# Reading a minibinder interface through its substitutions

The target is a short chain dehydrogenase from Mycobacteriaceae: MSQPAERVVLVSGAARGVGAAVAHRLADLDSHVVVNHRDHPGGTVEATVDSIATRFGRLDALVLDASGGLPFGTDAGQAMRVSRDEHRTLASLAMPLMSPGARIVFVTSHQAHFFPHKAVPKGYTAVAAGMRAGETALYAMRSQLGRHGIHLSVVSGDMIGVGHPSDELADAVVNAVTTPHPPGVVFLGGAEYLMTA

The starting design is an 88-residue minibinder: MSESQKLMQKASERRDKVFDRIFDKLGSDEKIDEYLEALLDKMAELAKIQDGDITEEDLELYNYVIVELDGEKFVIPGIYAEDPDKYL

Predicted starting complex, target first:
């Protein structure tokens, strides 16, 4: 069992916001944090995972921030397939580096988590569909993850109205990485419109 | 935990139990992948019903912003913008 100060974490997602806040907090806890950005030069997901393998030989947590930007007008179906493929690929590449007790934490919103069973705000459809598809693809890998002793947690925030500050969301993600008893799903804040019929 | 959080938790757990039954019945990664493809096709169809024009007022209501990167416009959550406190 590794010590908390030796934890190796990959944060995949945006360079700012939740992903950046998570990376900062984990670094403050003396974790080795690698950040992967969709829009940055620096290589593919394969290259990032290969670098972690070479430098550390292990990965203790994978944080997936699925709410990254999409080109304006992106088709929901395309967003779903891209998200499914990217998350499945990254988890599959990371899995050989992950030992029992390792964590995958998927960051989403209430609206995306329940898509398409509840309507989402106009303009959010492709993002919600993509995040939903990524979450479902990871859940479909649950037997594979379980055989490796990897725990999948979902951390969901409210993206409507006066939602949670990014600090609360980042704190919940860090807790899912570090706690002895990681949660299955965490909902931050309410989404009362989601509870109507 | 708030009442809406409790209800969301129960709904999510029910959905997970349904997926567990389906994936257990399918039994193989190949069949699960085929099921996921069909499910995503269905979700894409439902998403088209929800598509439409958006406005900056709609985005502000839902804490989303339009940003331009290299001449392309993107819709992103405000918490990923350069000044996220402006959109919270």
């Amino acid at each position: 069992m590794s010590q908390p100060a030796e934890r190796v974490v990959l944060v995949s997602g945006a360079a700012r916001g939740v992903g950046a806040a998570v990376a900062h907090r984990l670094a403050d806890l003396d974790s080795h944090v690698v950040v992967n950005h969709r829009d940055h030069p620096g290589g593919t997901v394969e290259a990032t995972v290969d670098s972690i393998a070479t430098r550390f030989g292990r990965l203790d947590a994978l944080v997936l921030d699925a709410s990254g930007g999409l080109p304006f007008g992106t088709d929901a179906g395309q967003a779903m397939r891209v998200s499914r493929d990217e998350h499945r690929t990254l988890a599959s590449l990371a899995m050989p580096l992950m030992s029992p007790g390792a964590r995958i934490v998927f960051v989403t919103s209430h609206q995306a988590h329940f898509f398409p069973h509840k309507a989402v705000p106009k303009g959010y459809t492709a993002v919600a569909a993509g995040m939903r598809a990524g979450e479902t693809a990871l859940y479909a890998m649950r037997s594979q993850l379980g055989r490796h002793g990897i725990h999948l947690s979902v951390v969901s925030g409210d993206m409507i109205g006066v939602g949670h500050p990014s600090d609360e969301l980042a704190d919940a993600v860090v807790n899912a990485v570090t706690t002895p008893h990681p949660p299955g799903v965490v909902f931050l804040g309410g989404a009362e419109y989601l509870m109507t019929a | 935990m708030s009442e809406s959080q409790k209800l969301m938790q129960k709904a999510s757990e029910r959905r997970d139990k349904v997926f567990d039954r389906i994936f257990d019945k399918l039994g193989s990664d190949e069949k699960i992948d085929e099921y996921l493809e069909a499910l995503l096709d269905k979700m894409a169809e439902l998403a088209k019903i929800q598509d439409g024009d958006i406005t900056e007022e709609d985005l502000e209501l839902y804490n989303y912003v339009i940003v331009e990167l290299d001449g392309e416009k993107f819709v992103i959550p405000g918490i990923y913008a350069e000044d996220p406190d402006k959109y919270l």

The binder's first helix lies across the target's F114, F187 and M195 and continues past H113 to Y139. Its second helix meets the target's M80, F115 and P116, along with the positively charged R81, R84 and R88. All structures and binding changes here are computed, not measured. Each trial modifies the running best, initially the starting design, and substitutions always name binder residues.

## M8I and F74M

M8 nestles among the target's H110, F114, F187, A191 and M195, while F74 has no stable target contact. What follows from isoleucine at 8 and methionine at 74?

Predicted binding is reduced. I8 gains target L194 but loses H110 and M195, and M74 reaches target L70 and P71. Branched isoleucine may fill the pocket less well, though neither substitution is tested alone.

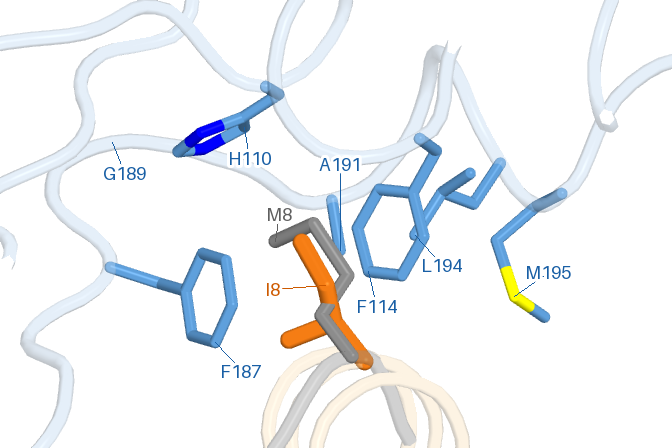
M8I near target H110, F114 and F187, with the old side chain gray, the new one orange and target residues blue. Throughout, dashed lines are the polar contacts of just the one model drawn; a bond that most other predictions lack is treated as absent in the text.

## A44D and P77T

A44 grazes target G77 and M80, and P77, in a strand, makes no lasting contact. How do aspartate and threonine fare?

Predicted binding is greatly improved, and this becomes the running best. The binder shifts, D44 rests against target G77 and M80, and T77 brushes H117. Closer seating of the second helix may help, but the credit cannot be divided.

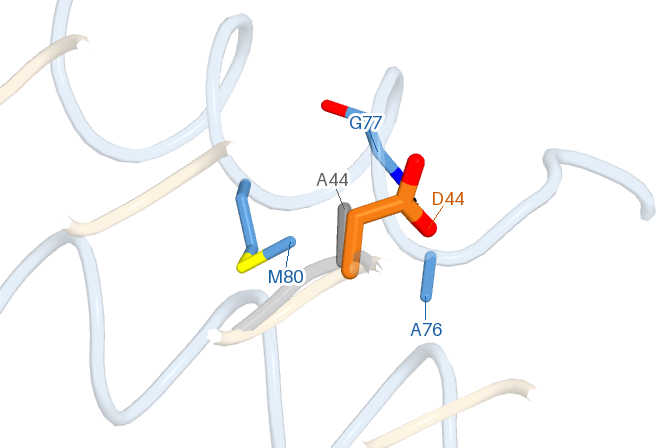
A44D beside target A76, G77 and M80.

## E37W

E37, on the second helix, forms salt bridges with target R81 and R84. What does tryptophan do here?

It is predicted to weaken binding sharply. W37 lies against R84 without pairing with its charge, and binder D41 loses its bridge to R81. These arginines appear to favor an acidic partner.

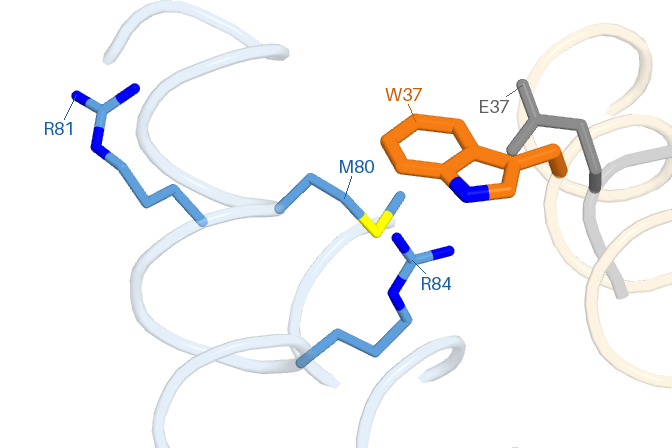
E37W with target M80, R81 and R84.

## Q50M and G52Y

Q50 touches target F115 and A119 and hydrogen-bonds to the V120 backbone, while the loop residue G52 skims K122. What comes of methionine and tyrosine?

Predicted binding is greatly reduced. M50 meets target F115, P116 and T125 but loses the V120 bond, and Y52 finds no steady partner. Losing either the amide or glycine's flexibility could be responsible.

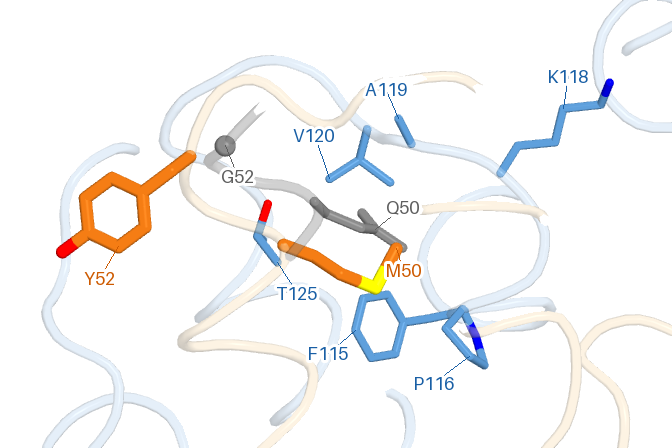
Q50M and G52Y near target F115, P116, V120 and T125.

## S4Y

S4, early in the first helix, sits against target A191 and hydrogen-bonds to its backbone. How does tyrosine compare?

The substitution is predicted to weaken binding greatly. Y4 reaches target L194 and M195, but the hydrogen bond disappears and binder M8 leaves A191. Tyrosine probably holds its hydroxyl too far out to replace serine's.

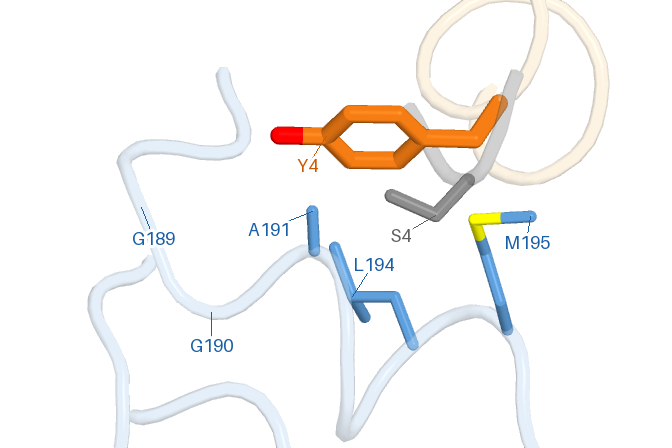
S4Y beside target A191, L194 and M195.

## I79P

I79 leans on target F114 from a loop. What is the effect of proline?

Predicted binding is improved, and I79P joins the running best. P79 contacts target H117, while binder D20 and D24 engage R142. The proline ring may steady the loop in a useful shape.

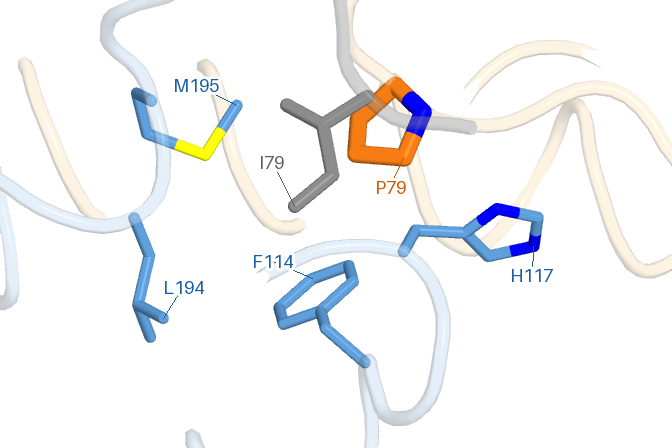
I79P near target F114 and H117.

## D16Y, F19W, F23M and M43H

D16, F19 and F23 gather around target Y139, and M43 touches M80, F115, P116 and R132. What happens when all are replaced?

Predicted binding is much reduced. The binder moves, and although Y16 and W19 reach additional target residues, H43 only grazes A129. Losing methionine's nonpolar packing is one plausible cause, and added bulk on the first helix is another.

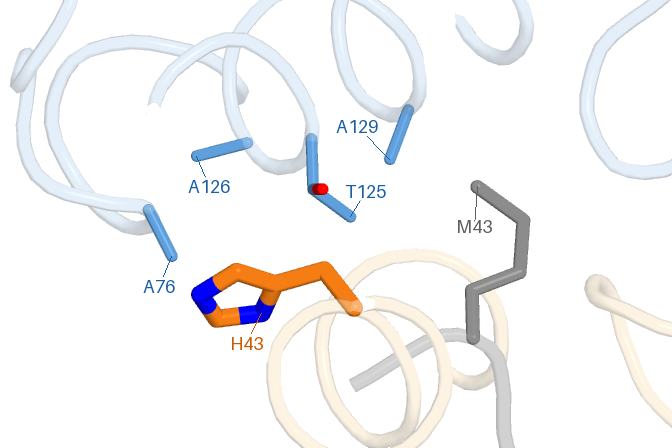
M43H near target T125 and A129, with the old binder overlaid on the new pose.

## L7F, F19L, L40A and Y62I

L7 touches target M195, and F19 meets T136 and Y139. L40 lies among target M80, R81, R84 and A133, and Y62 against P116 and H117. How does enlarging position 7 while shrinking the others turn out?

The set is predicted to strengthen binding and is carried forward. F7 adds target L194, L19 keeps the same partners, A40 retains M80 and R84, and I62 preserves a backbone hydrogen bond to H117. Broader nonpolar coverage by F7 may contribute, but its effect is not isolated.

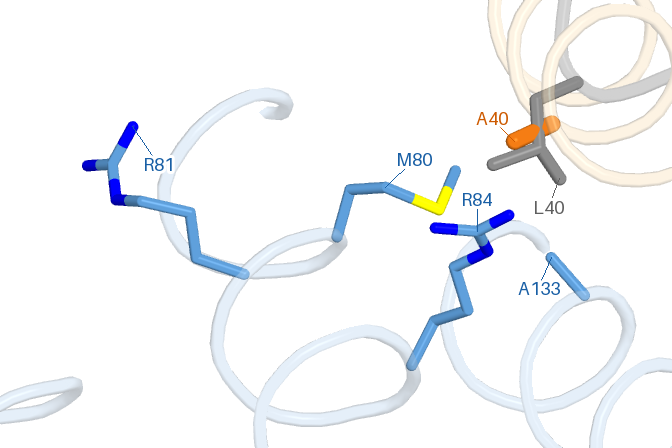
L40A among target M80, R81, R84 and A133.

## D20W, A47Q, I62S and Y80L

D20 bonds with target Y139 and R142, A47 touches T125, and I62 holds H117. Y80 spans target H117, K118, L194, T196 and A197. What does replacing them do?

Predicted binding is greatly reduced. In a shifted pose, W20 loses aspartate's polar bonds, Q47 bonds to the target's V120 backbone, and S62 and L80 lack stable contacts. Any of these losses could matter, with Y80's the most extensive.

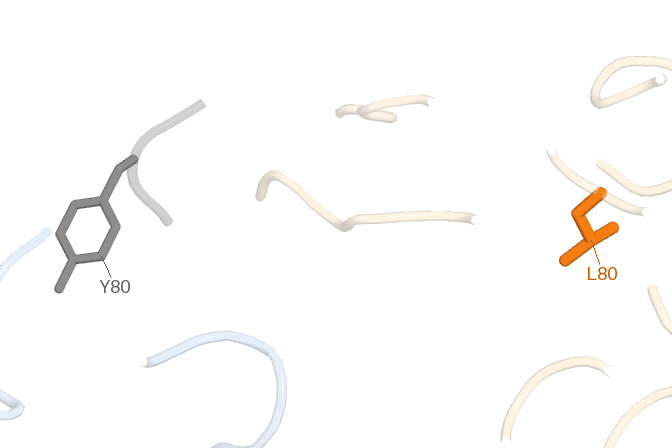
Y80L, with the old binder overlaid on the new pose and no target residue near enough to draw.

## D20E

D20 hydrogen-bonds to target Y139 and pairs with R142. Does a longer acid change anything?

Predicted binding is essentially unchanged, so D20 stays. E20 keeps both interactions, suggesting that either length can place the carboxylate.

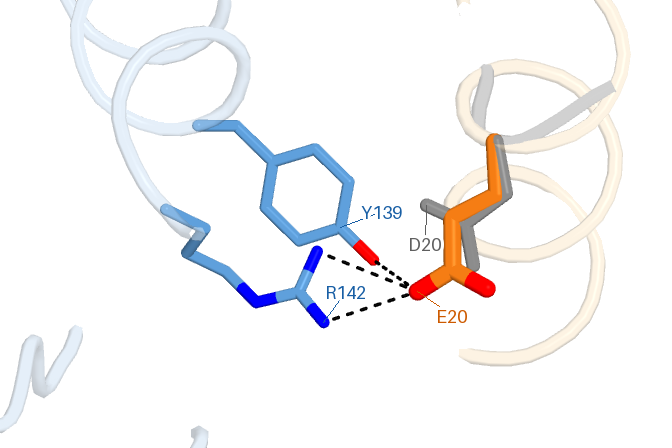
D20E with target Y139 and R142.

## A40F

A40 rests against target M80 and R84. What if it becomes a large aromatic residue?

Predicted binding stays about the same, and alanine remains. F40 trades target M80 for A133 and A137, while binder E37 loses its bridge to R84. These gains and losses may cancel.

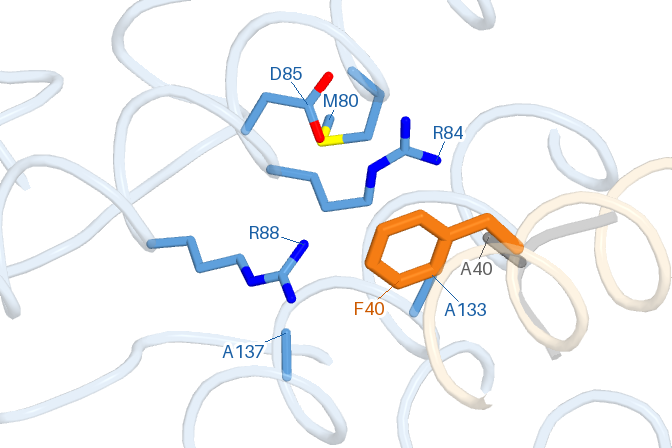
A40F near target R84, A133 and A137.

## D16E and F23L

D16 and F23 both touch target Y139, and F23 also meets A140. How do glutamate and leucine compare?

They leave predicted binding roughly unchanged and are not kept. The same contacts persist, probably because position 16 hydrogen-bonds through its backbone and leucine still offers a nonpolar surface.

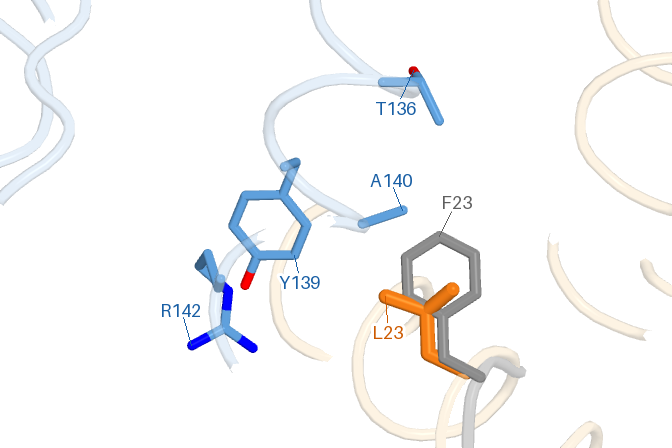
F23L beside target Y139 and A140.

## S2N, F7W, N63Y and I76S

F7 covers target L194 and M195. S2 only brushes target G190, as N63 does H117, and I76 does H117 and R132. Where does this combination lead?

Predicted binding is about unchanged, and the running best stands. W7 adds target F114 while the other positions remain peripheral. The contacts do not explain why the extra packing brings no gain.

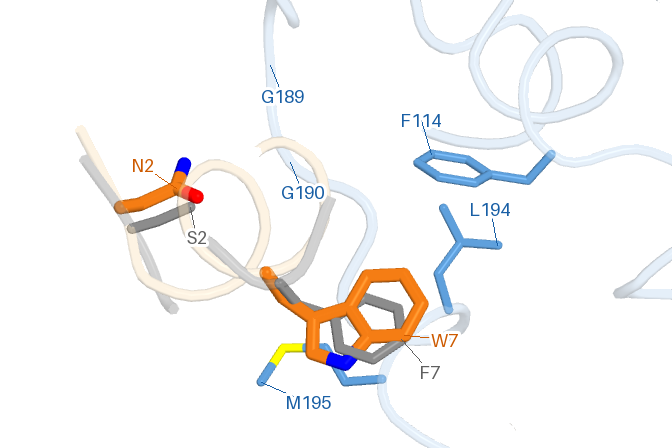
F7W and S2N near target F114, G190, L194 and M195.

## D20P and A47E

D20 engages target Y139 and R142 from the first helix, and A47 meets T125 from the second. What do proline and glutamate bring?

Together they are predicted to weaken binding severely. E47 gains target K122 and a bond to the G123 backbone, but P20 merely skims R142. Proline removes the carboxylate and may distort the helix, although E47 could share the blame.

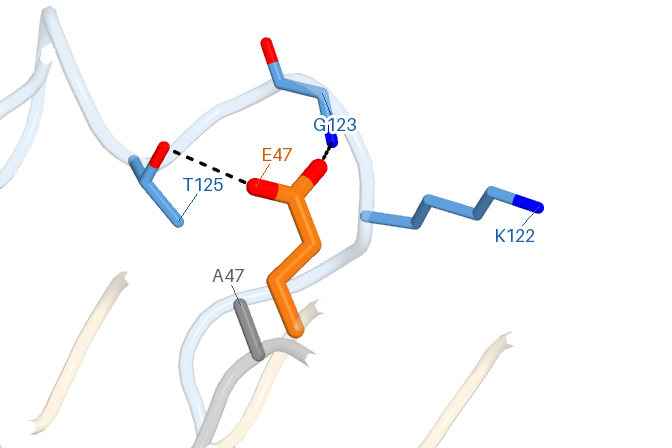
A47E near target K122, G123 and T125, with the old binder overlaid on the new pose.

## M8Y, Q9W, F23Y and I62F

M8 occupies the target's pocket at H110, F114 and F187, and Q9 also touches F187. F23 meets target Y139 and A140, and I62 holds H117. How do these aromatic replacements fare?

Predicted binding is sharply reduced. Y23 gains a bond to the target's T136 backbone, but Y8 loses H110 and A191, W9 makes only glancing contact, and F62 disengages. The rings may fit poorly, though no single cause is established.

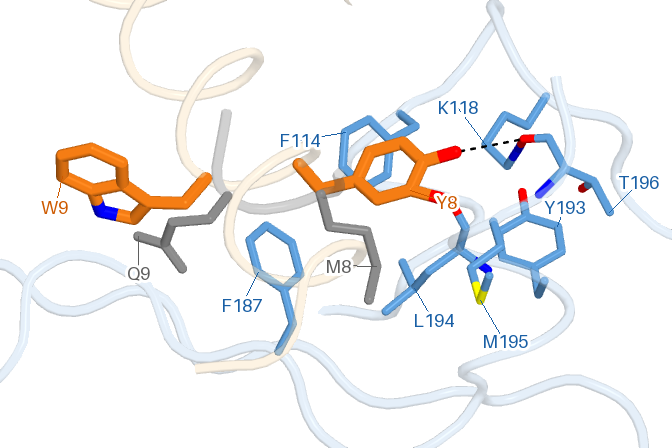
M8Y and Q9W near target F114, F187 and L194.

## E3R and F23L

E3 lightly touches target M195, and F23 lies on Y139 and A140. What results from a charge reversal paired with leucine?

Predicted binding is effectively unchanged, and neither substitution is adopted. R3 remains at the fringe and L23 keeps the same partners, again suggesting that position 23 needs no ring.

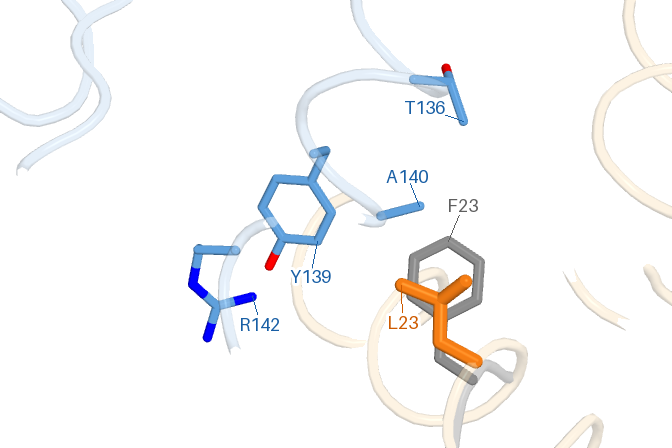
F23L with target T136, Y139, A140 and R142.

## The resulting design

The overall best carries L7F, F19L, L40A, A44D, Y62I, P77T and I79P. Its predicted binding is greatly improved over the start, and its interface is modelled with confidence.

Its sequence is: MSESQKFMQKASERRDKVLDRIFDKLGSDEKIDEYLEALADKMDELAKIQDGDITEEDLELINYVIVELDGEKFVITGPYAEDPDKYL

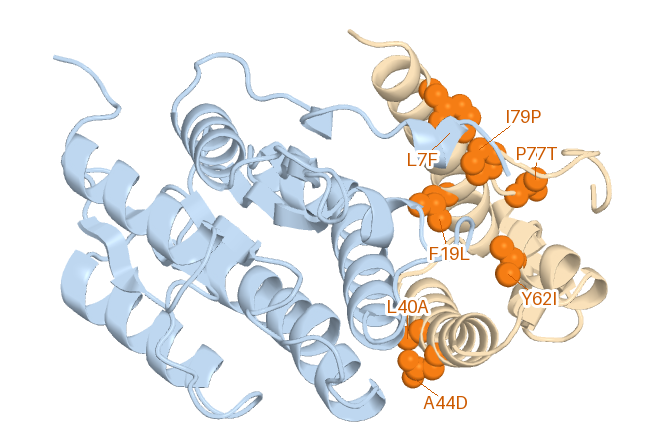
The final complex, with the target pale blue, the binder pale orange and side chains that differ from the start as orange spheres.

## What this target wants from a binder

The predictions most clearly favor a small hydrogen-bonding residue at binder position 4, an acid at 37 facing the target's arginines, and proline at 79. Each is supported by a lone substitution.

Grouped substitutions give less certain guidance. On the first helix, the predictions favor an aromatic residue at 7, flexible methionine at 8, nonpolar side chains at 19 and 23, and either acid at 20. On the second, they favor M43, alanine at 47 and the amide of Q50, with D44 accompanied by T77 in the strand. Binder I62 and Y80 hold the target loop at H117. Binder S12 and R15 hydrogen-bond to target H113 but are never varied.

Position 40 accepts alanine or phenylalanine, and 16 accepts either acid. The predictions disfavor bulky rings at 4 and 37 and, more tentatively, proline at 20 or replacement of M8, M43, Q50 or Y80. Added packing seldom appears to repay a lost hydrogen bond or salt bridge on this surface.